Student: The binder covers a largely helical surface of a Streptomyces polyketide synthase, where hydrophobic side chains lie beside acidic ones.

The target sequence, possibly a single domain: MSSNIHPHSQEGLEAWLAEQIATHVGVPSGQILPDVDFADHGLESVSAFVLCGDIETYLDLAIEPTAAWDHPTVRALAQYLRGQLDLRDGPELSGLGSAKDHGGAGS

The starting 90-residue minibinder: SAAPKRDIFLEYADYLIERIRESDADPGAAEALVRRLESLKDEVRRNGATEGDVEAATEVMREFIEILPPDSEDARIIRNLRRQFRKFFQ

A model of the two together, with the target as the first chain:
Amino acid sequence: MSSNIHPHSQEGLEAWLAEQIATHVGVPSGQILPDVDFADHGLESVSAFVLCGDIETYLDLAIEPTAAWDHPTVRALAQYLRGQLDLRDGPELSGLGSAKDHGGAGS
Amino acid sequence: SAAPKRDIFLEYADYLIERIRESDADPGAAEALVRRLESLKDEVRRNGATEGDVEAATEVMREFIEILPPDSEDARIIRNLRRQFRKFFQ
Repeated sequence: MSSNIHPHSQEGLEAWLAEQIATHVGVPSGQILPDVDFADHGLESVSAFVLCGDIETYLDLAIEPTAAWDHPTVRALAQYLRGQLDLRDGPELSGLGSAKDHGGAGS
Repeated sequence: SAAPKRDIFLEYADYLIERIRESDADPGAAEALVRRLESLKDEVRRNGATEGDVEAATEVMREFIEILPPDSEDARIIRNLRRQFRKFFQ
């Protein structure tokens, strides 16, 4: 129950992802290192699909089913997800609301 | 699309076969699902994964979910796999 880390910050996403990976491979989450490829932690290719489904549910965010293959470490995937959240909501969720609410005026 | 969809289909089928064999589902029902997946693997090895093969594998996943306890971890896992599998092969 970390009340001093924002759950969708880079750090919050890394912590959550490490917990999910740890569950899939059957180790404590502290053994999941942020710069080690998921395959080197023992994550099977098909388990990456399950992970992507869990991410979509957790963040209410549509992502490609290949996201964990394309971004194959906790740090890289968290950075990707943070970027996707920024596109949807605005940087850091710290009160910007929409990052691009002005440039796309219609005809 | 650069990804080798045949190889991913075959990995998926192997994973499903292992999950089905390790499950607490009725052994006769489980064996029938495994035989269908083995047949699909043979077809896909020869001919690649067609839309019909994808639909057949999706149907196996649906049937497996039906013979699992509804709130089980396996049912949750297979529902997630089915959703991502369909997105990938669409």

How do they meet?

Tutor: Binder helix 1 rests against target V46, F49 and W69. Helix 4 shares that patch and forms salt bridges with target D54 and E56. All structures and binding effects here are computed, reflecting how a predicted interface scores, not measurements.

Student: What happens with binder mutations R to E at position 76 and Q to T at position 84?

Tutor: They are predicted to impair binding greatly. Originally, R76 pairs with target D54 and Q84 hydrogen-bonds to target E56. The mutant cannot be placed reliably, so charge repulsion is only a guess. The start remains the template, our best design so far.

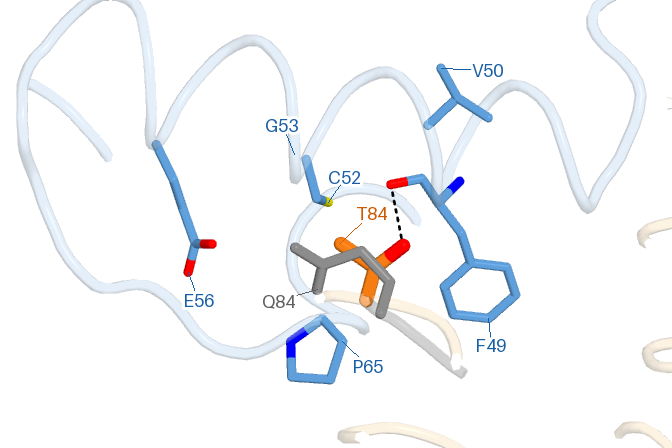
Q to T at position 84 (old side chain gray, new orange), with target residues including F49 and E56 in blue. Dashes in these pictures mark polar contacts in a single prediction; only those that persist from model to model count as bonds in the text.

Student: And P to F at position 4, Y to W at 15 and G to E at 52?

Tutor: This mutant is superior by the score and becomes the template. On helix 1, F4 newly reaches target W69, while W15 retains target V46. Binder E52 makes no lasting contact. Aromatic packing may help, but no mutation is isolated.

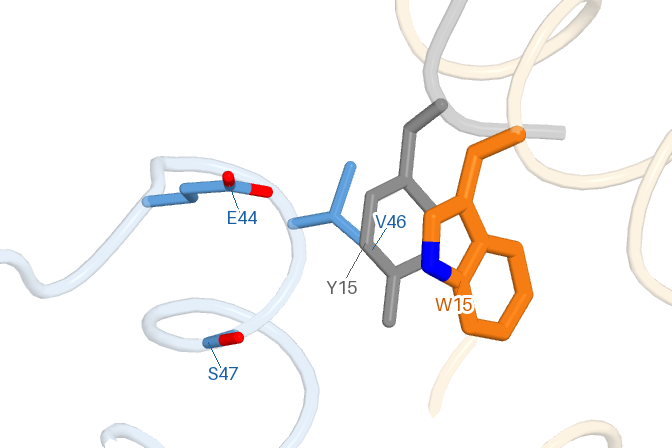
Y to W at position 15, with target E44, V46 and S47.

Student: What about I to V at position 8 and Y to V at 12?

Tutor: Predicted binding improves, and both join the template. Position 8 shifts from target W69 to F49. V12 loses a hydrogen bond to target S45's backbone but keeps V46 and F49, suggesting compact hydrophobic residues suffice.

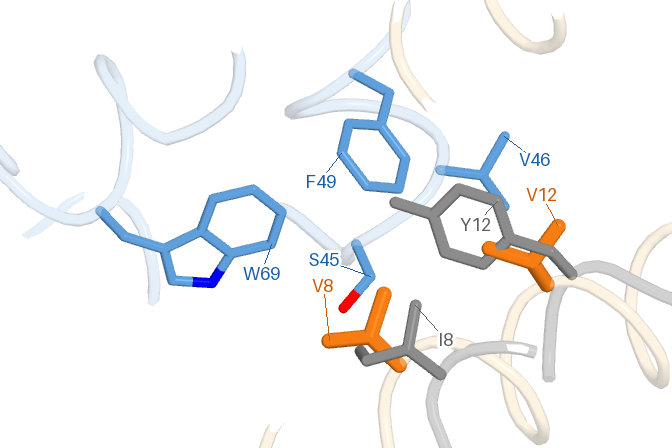
I to V at position 8 and Y to V at 12, with target V46 and F49.

Student: F to E at position 4, R to E at 76 and F to M at 88?

Tutor: By the score, that is far inferior. M88 preserves phenylalanine's contacts, but E4 leaves target W69, and E76 cannot form the salt bridge with target D54.

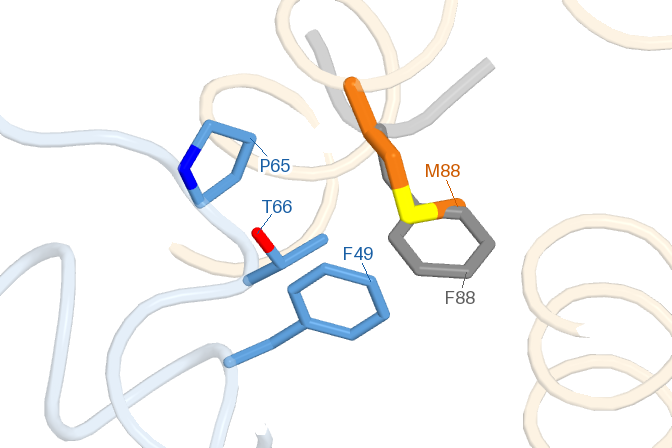
F to M at position 88, with target F49, P65 and T66.

Student: V to I at position 12 and F to V at 88?

Tutor: The pair is predicted to impair binding. I12 adds target S45, while V88, on helix 4, loses target T66, perhaps lacking the reach to cover that loop.

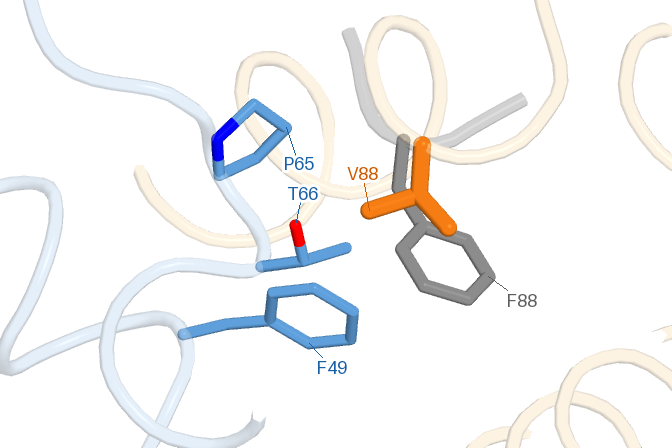
F to V at position 88, with target F49, P65 and T66.

Student: How about I to W at position 77 and K to A at 87?

Tutor: This mutant scores as far inferior. W77 spreads across target H24, V46 and V50, where isoleucine only grazes V50. However, A87 forfeits the salt bridge to target E56 and hydrogen bond to I63's backbone, possibly outweighing the added packing.

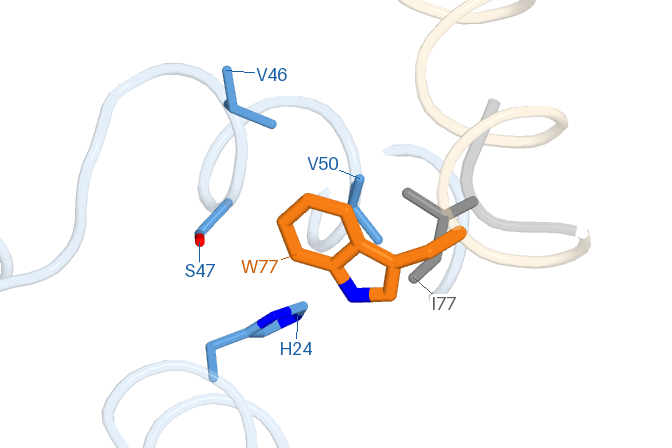
I to W at position 77, with target H24, V46 and V50.

Student: L to N at position 81 and Q to M at 84?

Tutor: Predicted binding is greatly impaired. Polar N81 only skims target V46 and F49, hydrophobic residues that presumably suit leucine better. M84 still touches target E56 but loses the hydrogen bond.

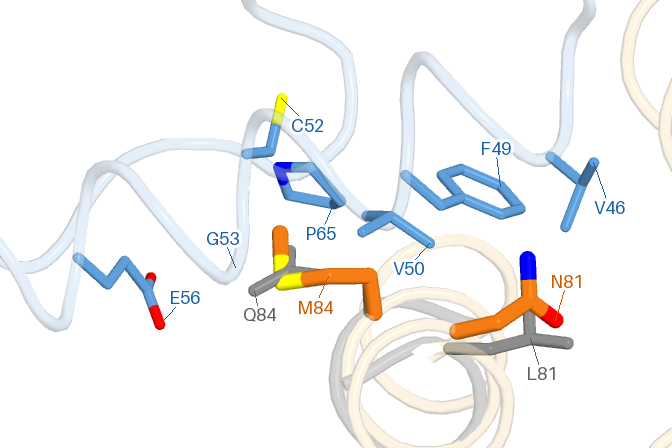
L to N at position 81 and Q to M at 84, with target V46, F49 and E56.

Student: F to Y at position 4 and F to M at 88?

Tutor: The score marks this as far inferior. Y4 loses target W69, and M88 keeps target F49 but loses P65 and T66. Even conservative mutations can disturb packing.

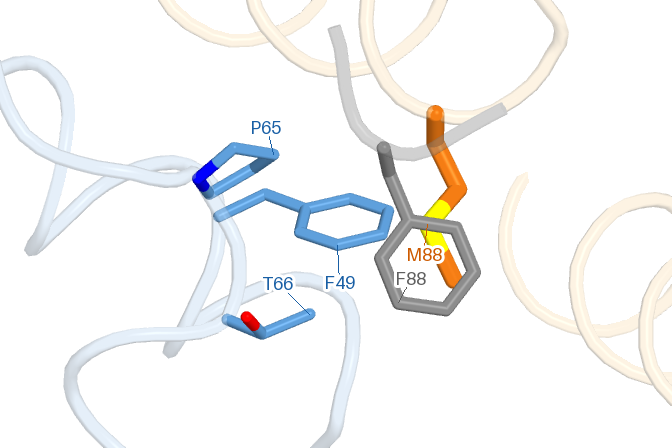
F to M at position 88, with target F49, P65 and T66.

Student: And E to D at position 11 with N to I at 80?

Tutor: Together they are predicted to improve binding greatly, and both enter the template. D11 keeps the hydrogen bond to target S45 and now nestles against it. I80 exchanges target G53 and a hydrogen bond with D54 for V50, plausibly a good hydrophobic match. Either mutation could be responsible.

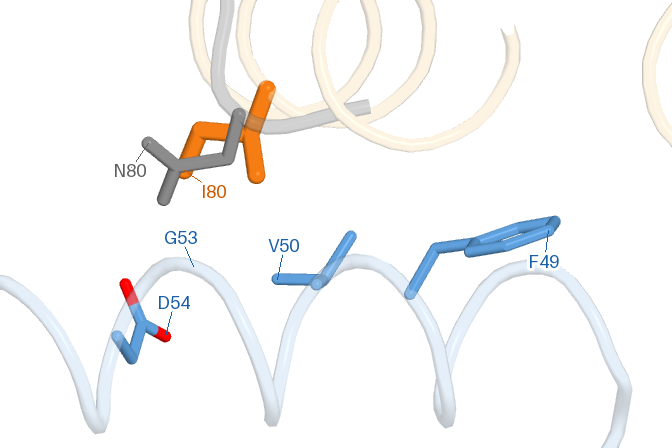
N to I at position 80, with target V50, G53 and D54.

Student: F to M at position 4 and F to Y at 88?

Tutor: The score is about level, so the template stays. M4 maintains contact with target W69, and Y88 adds W69 to phenylalanine's partners without evident benefit.

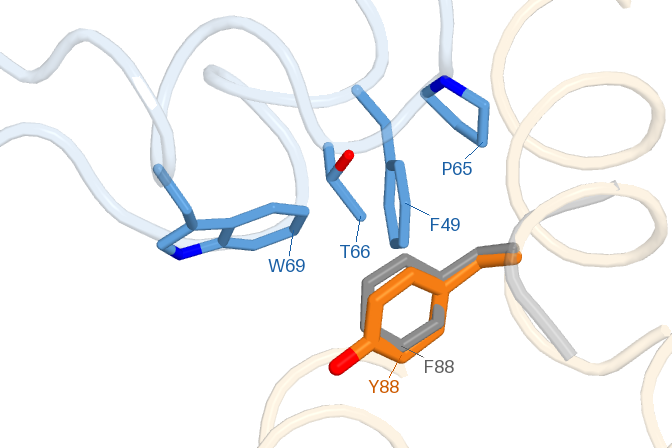
F to Y at position 88, with target F49, P65, T66 and W69.

Student: L to M at position 81 and Q to S at 84?

Tutor: These are predicted to impair binding. M81 keeps leucine's partners, but the shorter S84 loses target G53 and E56. The salt bridges from binder R76 and K87 also disappear.

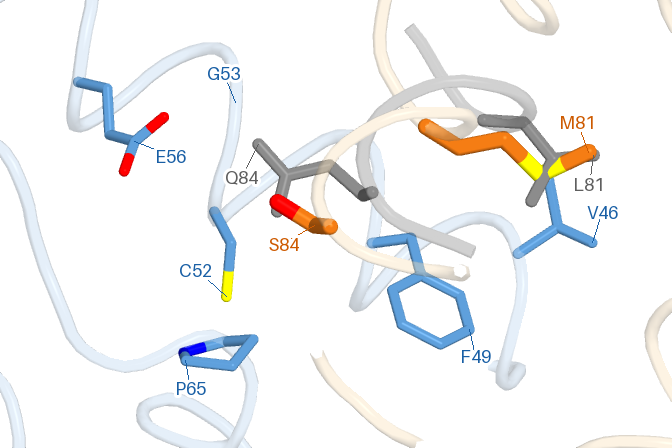
L to M at position 81 and Q to S at 84, with target F49, G53 and E56.

Student: What of F to V at position 4 and R to N at 76?

Tutor: That mutant is inferior by the score. The smaller V4 hardly reaches target W69, and neutral N76 gives up the charge pairing with target D54.

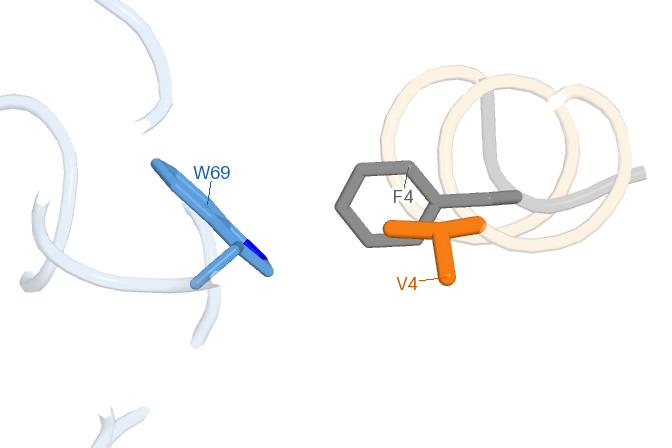
F to V at position 4, with target W69.

Student: V to F at position 8, I to V at 80 and F to V at 85?

Tutor: Predicted binding is impaired. F8 adds target S45 and V46, V80 adds target G53, and position 85 stays marginal. Yet binder D11 loses target S45 and binder V12 loses target F49, suggesting the ring crowds its neighbours.

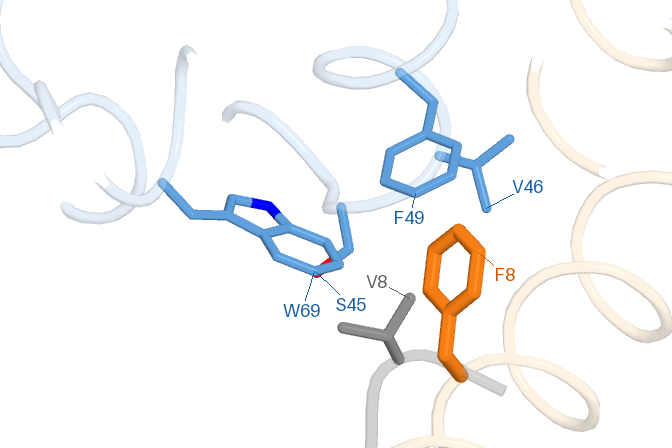
V to F at position 8, with target S45, V46, F49 and W69.

Student: V to Y at position 8 and V to W at 12?

Tutor: It scores as inferior. Y8 covers more surface, but W12 loses target F49 and only brushes V46. Hydrogen bonds to target S45 and E56 vanish, perhaps because the bulk shifts the binder.

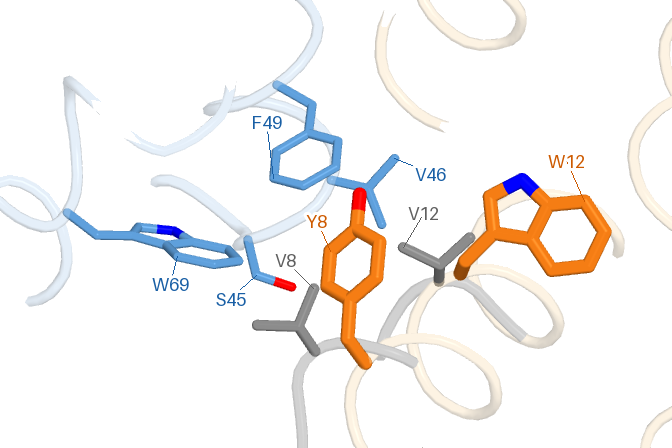
V to Y at position 8 and V to W at 12, with target S45, V46 and F49.

Student: F to I at position 4, Q to I at 84 and K to W at 87?

Tutor: Predicted binding is essentially unchanged, and the template stands. I4 scarcely meets target W69. I84 and W87 retain target F49 and P65 respectively, but both lose E56. The contacts do not readily explain this tolerance.

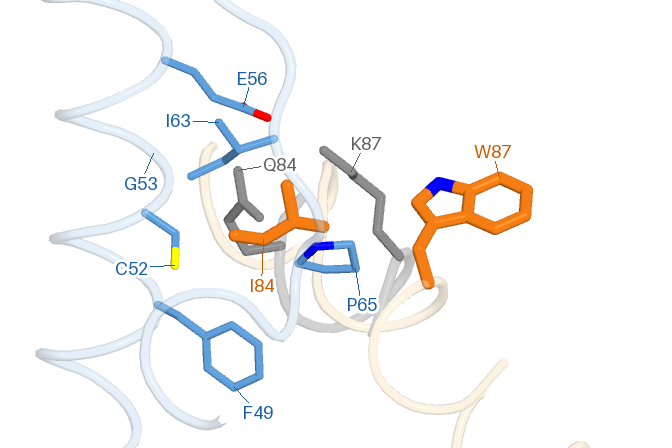
Q to I at position 84 and K to W at 87, with target F49, E56 and P65.

Student: L to V at position 81 and R to Y at 83?

Tutor: By the score, this is inferior. Position 83 is peripheral either way, while V81 loses target F49 and only grazes V46, so valine may be too short.

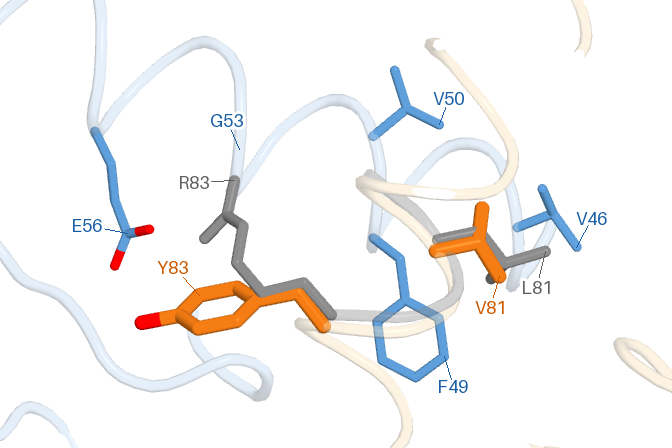
L to V at position 81 and R to Y at 83, with target V46, F49 and E56.

Student: F to V at position 4 and D to H at 11?

Tutor: They are predicted to impair binding severely. V4 loses target W69, and H11 lacks aspartate's hydrogen bond to target S45, probably loosening helix 1.

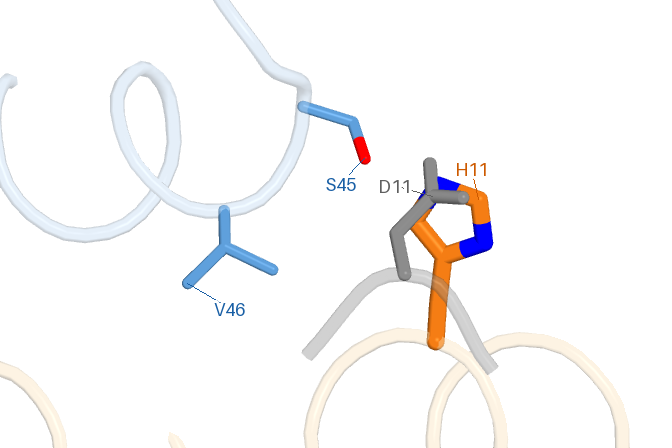
D to H at position 11, with target S45 and V46.

Student: F to S at position 4, V to F at 8 and F to V at 85?

Tutor: This mutant is inferior by the score. S4 leaves target W69, and V85 remains marginal. F8 again spreads out while binder D11 and V12 lose contacts, consistent with crowding.

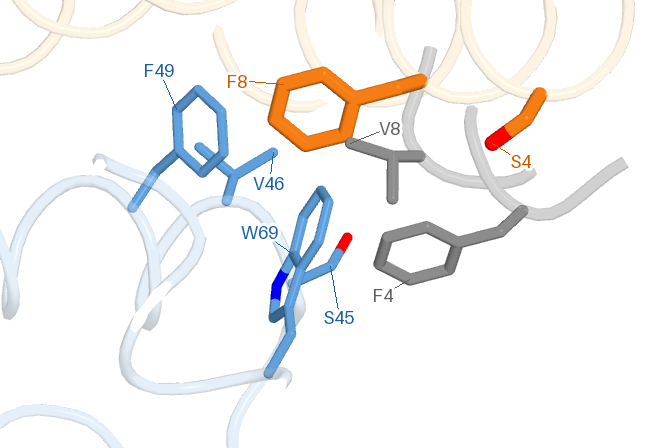
F to S at position 4 and V to F at 8, with target S45, F49 and W69.

Student: Which design is best overall?

Tutor: The template carrying F4, V8, D11, V12, W15, E52 and I80. It is far superior to the start by the score, with a confidently predicted interface.

Its sequence: SAAFKRDVFLDVADWLIERIRESDADPGAAEALVRRLESLKDEVRRNGATEEDVEAATEVMREFIEILPPDSEDARIIRILRRQFRKFFQ

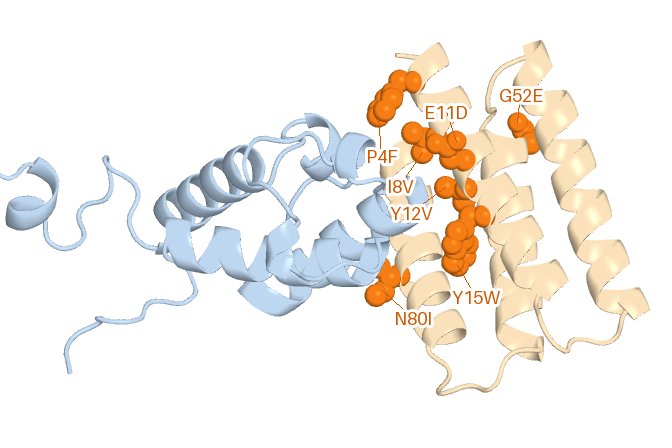
The final complex, target pale blue and binder pale orange, with mutated side chains as orange spheres.

Student: What does this target want from a binder?

Tutor: The predictions favor hydrophobic cover over target V46, F49, V50, P65 and W69. The binder supplies it with compact valines at 8 and 12, longer aliphatic residues at 80 and 81, and aromatics at 4, 15 and 88, though M4 with Y88 scores similarly. Around that patch, binder D11 pairs with target S45, R76 with target D54, and Q84 and K87 with target E56, although one mutant drops the E56 contacts without evident cost.

Since mutations come in groups, individual preferences remain inferences. The predictions argue against rings at binder position 8, small or polar residues at 4 and 81, valine or methionine at 88, and losing the positive charge at 76.